The binder, a nanobody, covered a patch of β-strands and adjoining loops on a lipocalin-like domain-containing protein from Burkholderiales. That surface mixed hydrophobic side chains with polar and charged ones.

Target sequence: MALAAAALVALATGCSGSEPRAEQFVGKWKSSRLATAPLHMHGNGEWEIRSADSQVMQYGLWQLEGQRMVWNIKIDGRLERDVNAIVSAGKNRFELRERDGSVTRFERLE

Starting nanobody: EVQLVESGGGVVQPGGSLRLSCVASRIDVKSIMLAWYRQTPGNQRDWLATIFTLGNTDYADSVKGRFTVSRDNAKNTVYLQMNSLRPEDTALYYCRDDIRGYWGQGTLVTVSS

Predicted starting complex, target first:
């Protein structure tokens, strides 16, 4: 899109000093795709999805690479890497673009 | 690239049961955080249930106690067992790899007398 391309160039120049910081993502989050199972993101780079009874159901590592969130999960002895573009990030909300192009919204619970 | 194909949809009467299948290709199903969704016309896809890579499951309140997700690694398949079906369960049902973002094509379930 011509408009999006022009905006991206301007934002890229401005964004060099406003990259997302890891502290923005630390916390407990409600995903638009996992309505009952909150996502816990820890400052040490670990994440987990817990049941209502606090049982760990999924876990892995997360890190930032510029404007992208990188997920790593060890499944059956192999490392699976996934990368999502950060669409927006604020104190109480962030949005990621998934591989299929859809946007997943996360709202802070704590 | 993960491929998912749902099957098992059909027409059932209220109170009946149906088992849906989601067959995975090009990846072991045990490596998939697989979720079931459904969609009625004019509405967003609703999350129903997830089986996590570690084998734990979670369910939306609307189906808890009636629907059960299970996985058969030998057949590379995840199942959704639907019991005590109601007319409001009529929908197009999808499975999705929630880690990688791949959807199946959907299978239609119609609950009517």
């Amino acid at each position: 899109m011509a408009l999006a391309a022009a905006a991206l160039v301007a934002l890229a120049t401005g964004c060099s000093g406003s990259e997302p910081r890891a502290e923005q993502f630390v916390g407990k989050w409600k995903s638009s795709r996992l309505a009952t199972a909150p996502l816990h993101m820890h400052g040490n780079g670990e994440w987990e999805i817990r049941s209502a009874d606090s049982q760990v159901m999924q876990y892995g590592l997360w890190q930032l690479e510029g404007q992208r969130m990188v997920w790593n999960i060890k499944i059956d002895g192999r490392l699976e890497r996934d990368v999502n573009a950060i669409v927006s990030a604020g104190k109480n909300r962030f949005e990621l673009r998934e591989r299929d192009g859809s946007v997943t919204r996360f709202e802070r619970l704590e | 690239e993960v491929q998912l194909v749902e099957s098992g949809g059909g027409v059932v009467q209220p109170g009946g049961s149906l088992r849906l299948s989601c067959v995975a290709s090009r990846i072991d199903v045990k490596s998939i955080m697989l979720a079931w969704y459904r969609q009625t016309p004019g509405n967003q896809r609703d999350w129903l249930a997830t089986i996590f890579t570690l084998g734990n499951t979670d369910y939306a309140d609307s189906v808890k106690g009636r629907f059960t997700v299970s996985r058969d690694n030998a057949k590379n398949t995840v199942y959704l067992q639907m019991n005590s079906l109601r007319p409001e369960d009529t929908a197009l049902y999808y499975c999705r790899d929630d880690i990688r973002g791949y959807w199946g094509q959907g299978t239609l379930v119609t609950v009517s007398s």

All structures here were computed, and every effect came from rating a predicted interface, with nothing measured. Numbering runs sequentially along each chain, without an antibody scheme. Each trial was compared with the parent, the best design up to that point. The starting design had no reliable pose on the target.

## Trial 1: Thr53Arg

Thr53, in the binder's CDR2, had no assignable contacts. With arginine there, the design ranked worse and was dropped. Its placement was also uncertain, so contacts offered no explanation.

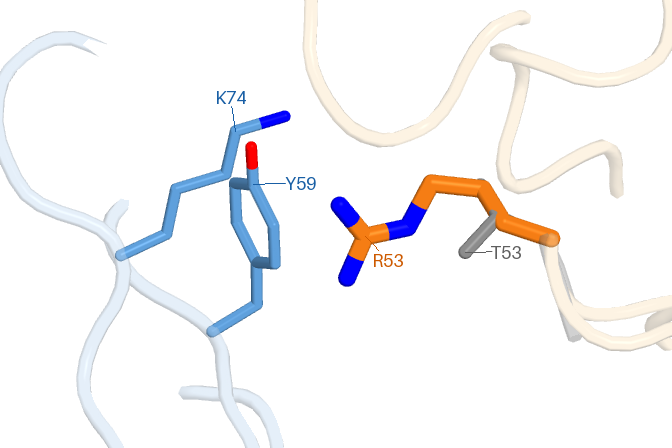
Thr53Arg near target Tyr59 and Lys74, with the old side chain gray, the new one orange and target residues blue. The close-ups each come from a single predicted structure, whose polar contacts are dashed; a bond that most other predictions lack is treated as absent in the text.

## Trial 2: Ile99Glu

Ile99, in the binder's CDR3, likewise had no known partners. Predicted affinity was lower with glutamate, and the starting design stayed the parent. The substitution traded a hydrophobic side chain for a charged one, but neither model was dependable enough to show why that mattered.

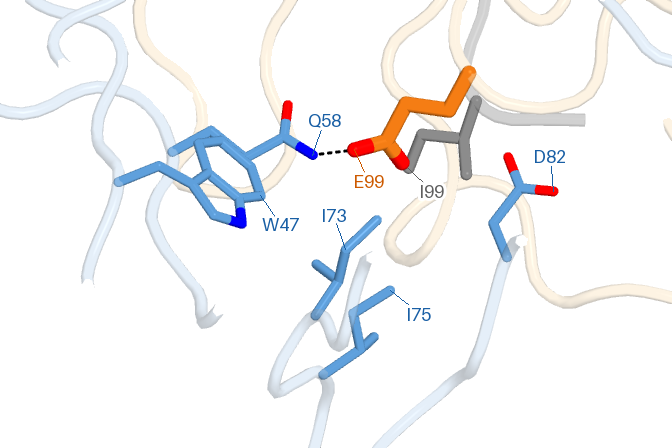
Ile99Glu with target Trp47, Gln58, Ile73, Ile75 and Asp82.

## Trial 3: Thr53Asp

Binder Thr53, still without defined contacts, was changed to aspartate. The modelled interface improved, and this became the parent. The nanobody now had a credible pose, with Asp53 lying against target Ile75 and hydrogen bonding to the backbone of target Asp76. A short hydrogen bond acceptor probably suited this spot, where strand turned into loop, better than threonine or the long, positive arginine.

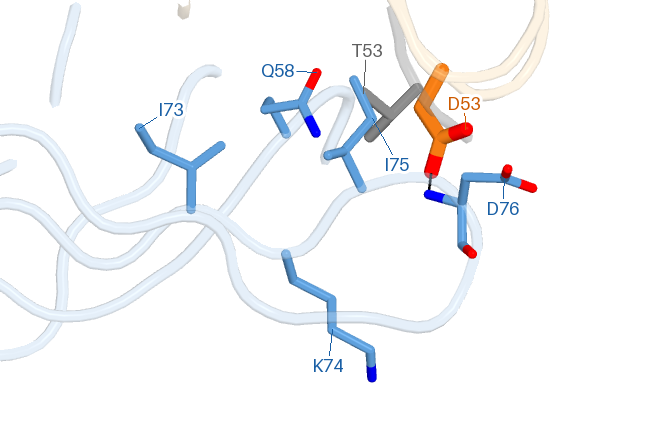
Thr53Asp with target Gln58 and Ile73 through Asp76.

## Trial 4: Asp53Leu

Leucine replaced binder Asp53, which touched target Ile75 and bonded to the Asp76 backbone. This was expected to hurt, so aspartate stayed. The pose became uncertain again. Leucine is similar in shape but its side chain cannot hydrogen bond, suggesting that the polar contact mattered more than hydrophobic packing on Ile75.

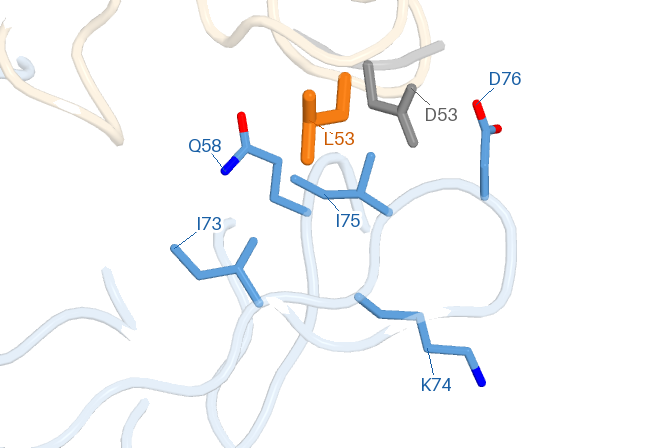
Asp53Leu with target Gln58 and Ile73 through Asp76.

## Trial 5: Tyr59Asn

Tyr59, in the binder's CDR2, only grazed target Thr36. The asparagine variant ranked better and was carried forward. Asn59 just brushed target Ala35, and binder Asp58 gained packing on that same alanine. Meanwhile, hydrogen bonds were lost from binder Trp47 to the target's Arg33 backbone and from binder Asp58 to its Ala37 backbone. These mixed changes did not clearly explain the gain.

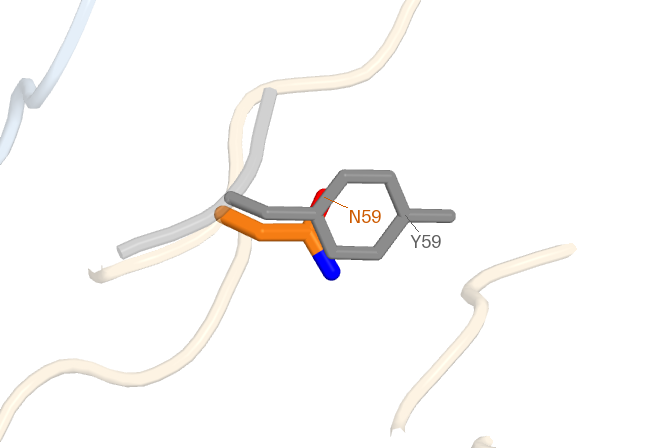
Tyr59Asn, with no target residue close enough to be drawn.

## Trial 6: Ser31Leu + Gly101Ala

In the binder's CDR1, Ser31 packed against target Asp76 and hydrogen bonded to it, while Gly101 in CDR3 scarcely reached target Asp100. Predicted affinity was about the same with the pair, and neither substitution was kept. Leu31 retained the packing but lost the hydrogen bond, Ala101 rested against target Asp100, and binder Asp58 recovered its bond to the target's Ala37 backbone. A loss and a gain may have cancelled, but the trial could not separate them.

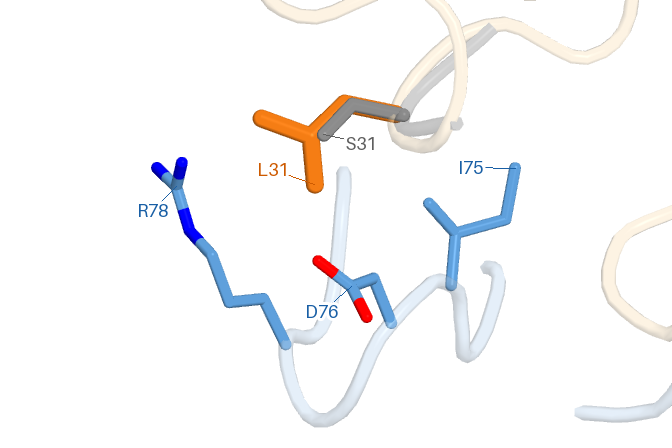
Ser31Leu with target Ile75, Asp76 and Arg78.

## Trial 7: Gly101Ser

Binder Gly101, in marginal contact with target Asp100, was changed to serine. The substitution was expected to help and joined the parent. Ser101 packed against Asp100, with no hydrogen bond assigned. A small polar side chain plausibly filled space beside the carboxylate, and replacing glycine may also have steadied CDR3.

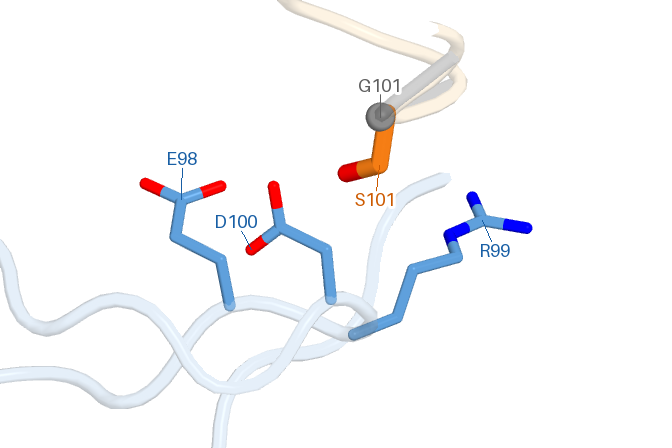
Gly101Ser with target Glu98, Arg99 and Asp100.

## Trial 8: Asn56Met + Asp58Ala

Both positions lay in the binder's CDR2. Asn56 rested on target Met57. Asp58 packed against target Ala35 and Ala37, and hydrogen bonded to Thr36 and to the backbone of Ala35 and Thr36. With both substituted, the modelled interface improved, giving a new parent.

Met56 reached target Gln55 as well as Met57, whereas Ala58 made only light contact with target Thr36, Ala37 and Met57. Binder Trp47 regained its bond to the target's Arg33 backbone, and the backbone of binder Asn59 bonded to target Thr36. Broader packing and these new bonds may have outweighed the loss of Asp58's, though neither substitution could be credited alone.

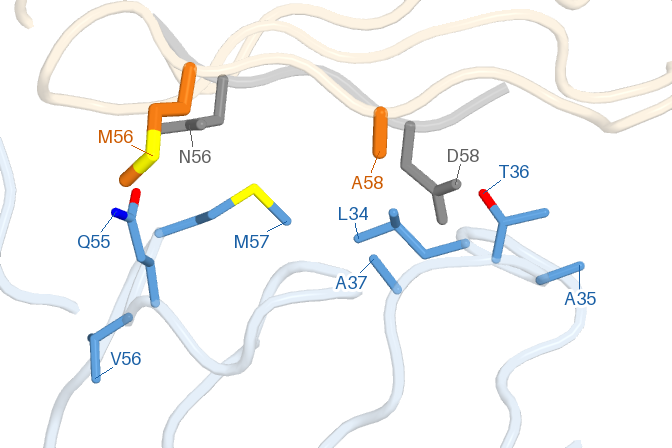
Asn56Met + Asp58Ala with target Leu34 through Ala37 and Gln55 through Met57.

## Trial 9: Asp98Glu

Asp98, in the binder's CDR3, lay against target Arg33 and formed a salt bridge with it. Glutamate ranked far worse and was discarded. The variant had no trustworthy pose. Since the charge was preserved and the side chain was just one methylene longer, the position probably demanded precise geometry.

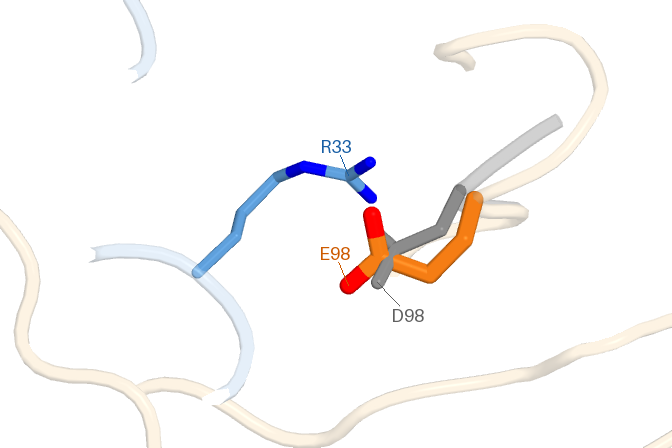
Asp98Glu beside target Arg33.

## Trial 10: Phe52Ile

Isoleucine replaced Phe52 in the binder's CDR2, which nestled among target Leu34, Ile49, Met57 and Gln58. Predicted affinity was much lower, so phenylalanine was retained. The model could no longer place the nanobody reliably. Although hydrophobic, the smaller, branched isoleucine presumably could not cover this largely nonpolar patch as the flat ring did.

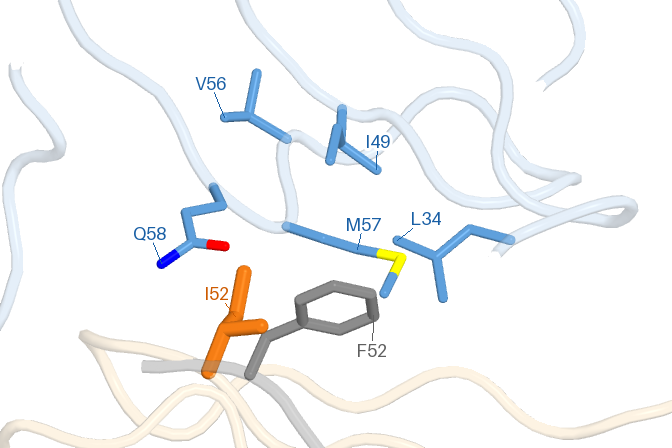
Phe52Ile with target Leu34, Ile49, Val56, Met57 and Gln58.

## Trial 11: Arg96Leu

Arg96, in the binder's CDR3, formed salt bridges with target Glu98 and Asp100, while sitting near the like charge of target Arg33. The modelled interface deteriorated sharply with leucine, and the parent stood. The nanobody adopted a different pose, with Leu96 against target Thr36. The salt bridges had apparently helped fix the orientation and were worth more than any repulsion from Arg33.

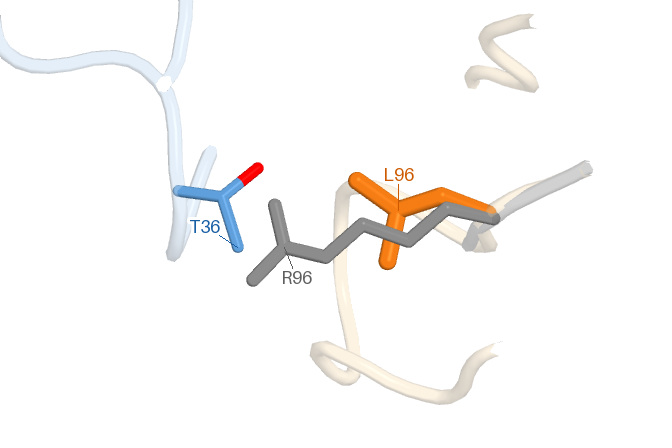
Arg96Leu with target Thr36.

## Trial 12: Asp98Ala

Binder Asp98, the salt bridge partner of target Arg33, was shortened to alanine. This was expected to hurt badly and was not adopted. No dependable pose remained, consistent with a need for the carboxylate that alanine lacks.

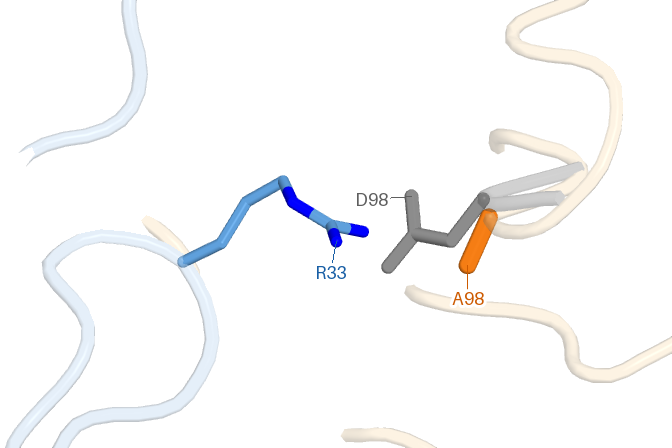
Asp98Ala beside target Arg33.

## Trial 13: Asp98Gly

Glycine removed the binder side chain that packed and paired with target Arg33. The design ranked far below the parent, which kept Asp98. Placement was again uncertain, and the added flexibility evidently did not make up for the missing salt bridge.

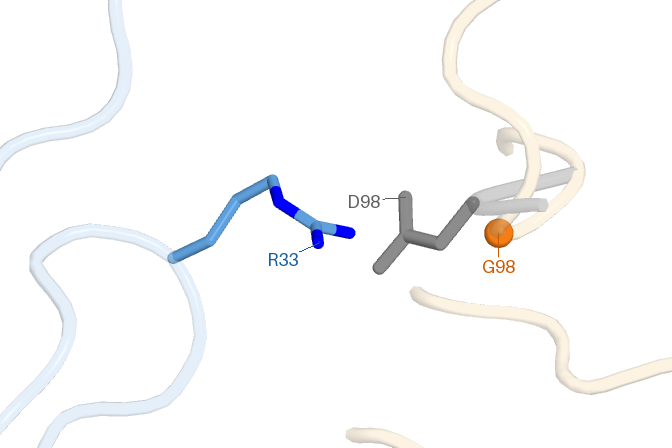
Asp98Gly beside target Arg33.

## Trial 14: Arg100Lys

Arg100, in the binder's CDR3, made a salt bridge with target Glu80. Lysine gave a lower predicted affinity, so arginine stayed. Lys100 kept the bridge but also came close to the positive charge of target Arg99. That repulsion, or the loss of arginine's broader hydrogen bonding group, may have accounted for the decline.

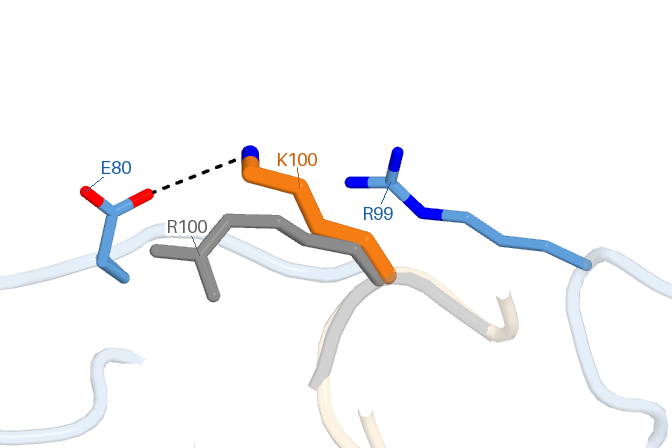
Arg100Lys with target Glu80 and Arg99.

## Trial 15: Asp98Tyr

Tyrosine put an aromatic ring where binder Asp98 had paired with target Arg33. The modelled interface deteriorated severely, and the variant was set aside. Its pose was unreliable. Aromatic rings can stack against arginine, but this site seemed to need both aspartate's charge and its short reach.

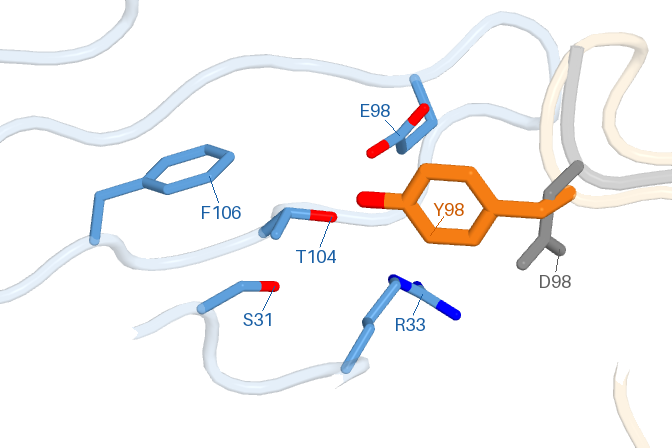
Asp98Tyr with target Ser31, Arg33, Glu98, Thr104 and Phe106.

## Trial 16: Lys30Leu

Lys30, in the binder's CDR1, lay against target Asp76 without an assigned salt bridge. Leucine ranked far worse and was rejected. The pose lost its definition, hinting that lysine contributed more than nonpolar contact, perhaps a general attraction to the acidic residue.

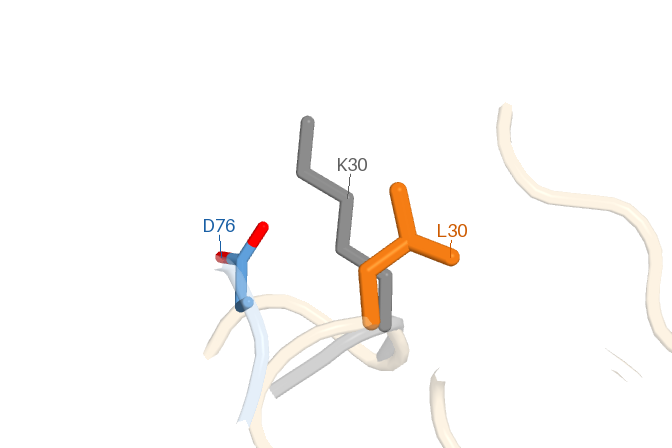
Lys30Leu beside target Asp76.

## Trial 17: Lys30Glu

Glutamate reversed the charge of binder Lys30, the neighbor of target Asp76. Predicted affinity fell steeply, leaving the parent unchanged. This variant also lacked a convincing pose. Repulsion was plausible, but since neutral leucine also fared badly, loss of the lysine itself was the simpler explanation.

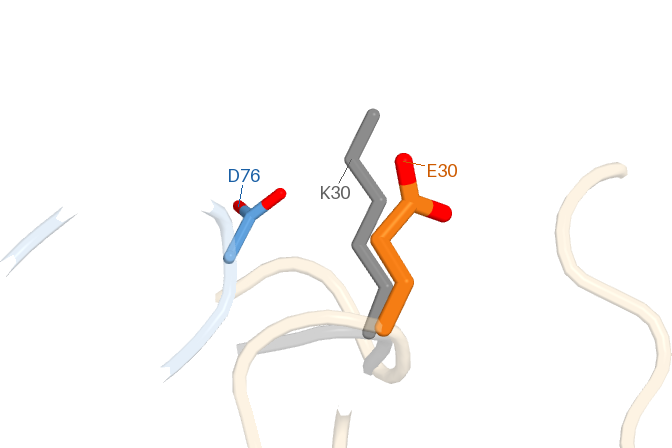
Lys30Glu beside target Asp76.

## What the predictions favored

The best design came from trial 8 and carried Thr53Asp + Asn56Met + Asp58Ala + Tyr59Asn + Gly101Ser. It ranked far better than the start and had a confidently predicted interface.

Final nanobody: EVQLVESGGGVVQPGGSLRLSCVASRIDVKSIMLAWYRQTPGNQRDWLATIFDLGMTANADSVKGRFTVSRDNAKNTVYLQMNSLRPEDTALYYCRDDIRSYWGQGTLVTVSS

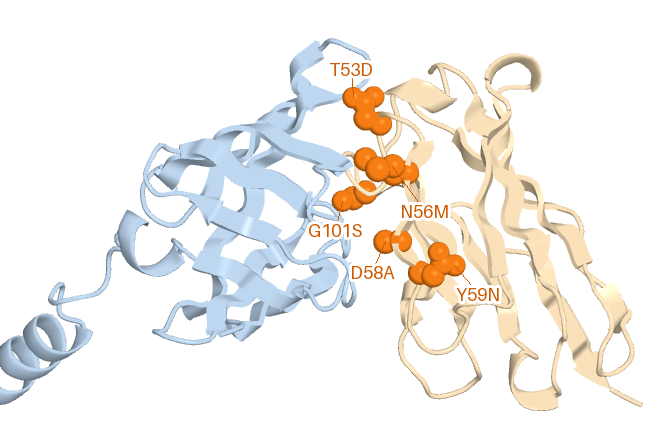
The whole final complex, with the target pale blue, the binder pale orange and side chains that differ from the start as orange spheres.

The predictions favored a binder with closely matched charges in CDR3: aspartate at 98 for target Arg33, arginine at 96 for target Glu98 and Asp100, and arginine at 100 for target Glu80. Beside these, binder Ile99 covered target Ile73 and Ile75, and a small serine at 101 met target Asp100. Binder framework residues Tyr37 and Trp47 also packed on target Arg33, and Trp103 hydrogen bonded to target Asp100, though these were never varied.

In CDR2, the models preferred phenylalanine at 52 on the patch around target Leu34, Ile49 and Met57, along with asparagine at 59 and the pairing of Met56 with Ala58. Target Asp76 was best served by binder Asp53 bonding to its backbone and binder Lys30 lying alongside.

The predictions argued against replacing binder Asp98, shrinking Phe52, removing the positive charge at 30 or 96, or putting arginine or leucine at 53 or glutamate at 99. Even the conservative swaps Asp98Glu and Arg100Lys lowered predicted affinity, so this surface appeared to want the matching length and shape as well as the matching charge.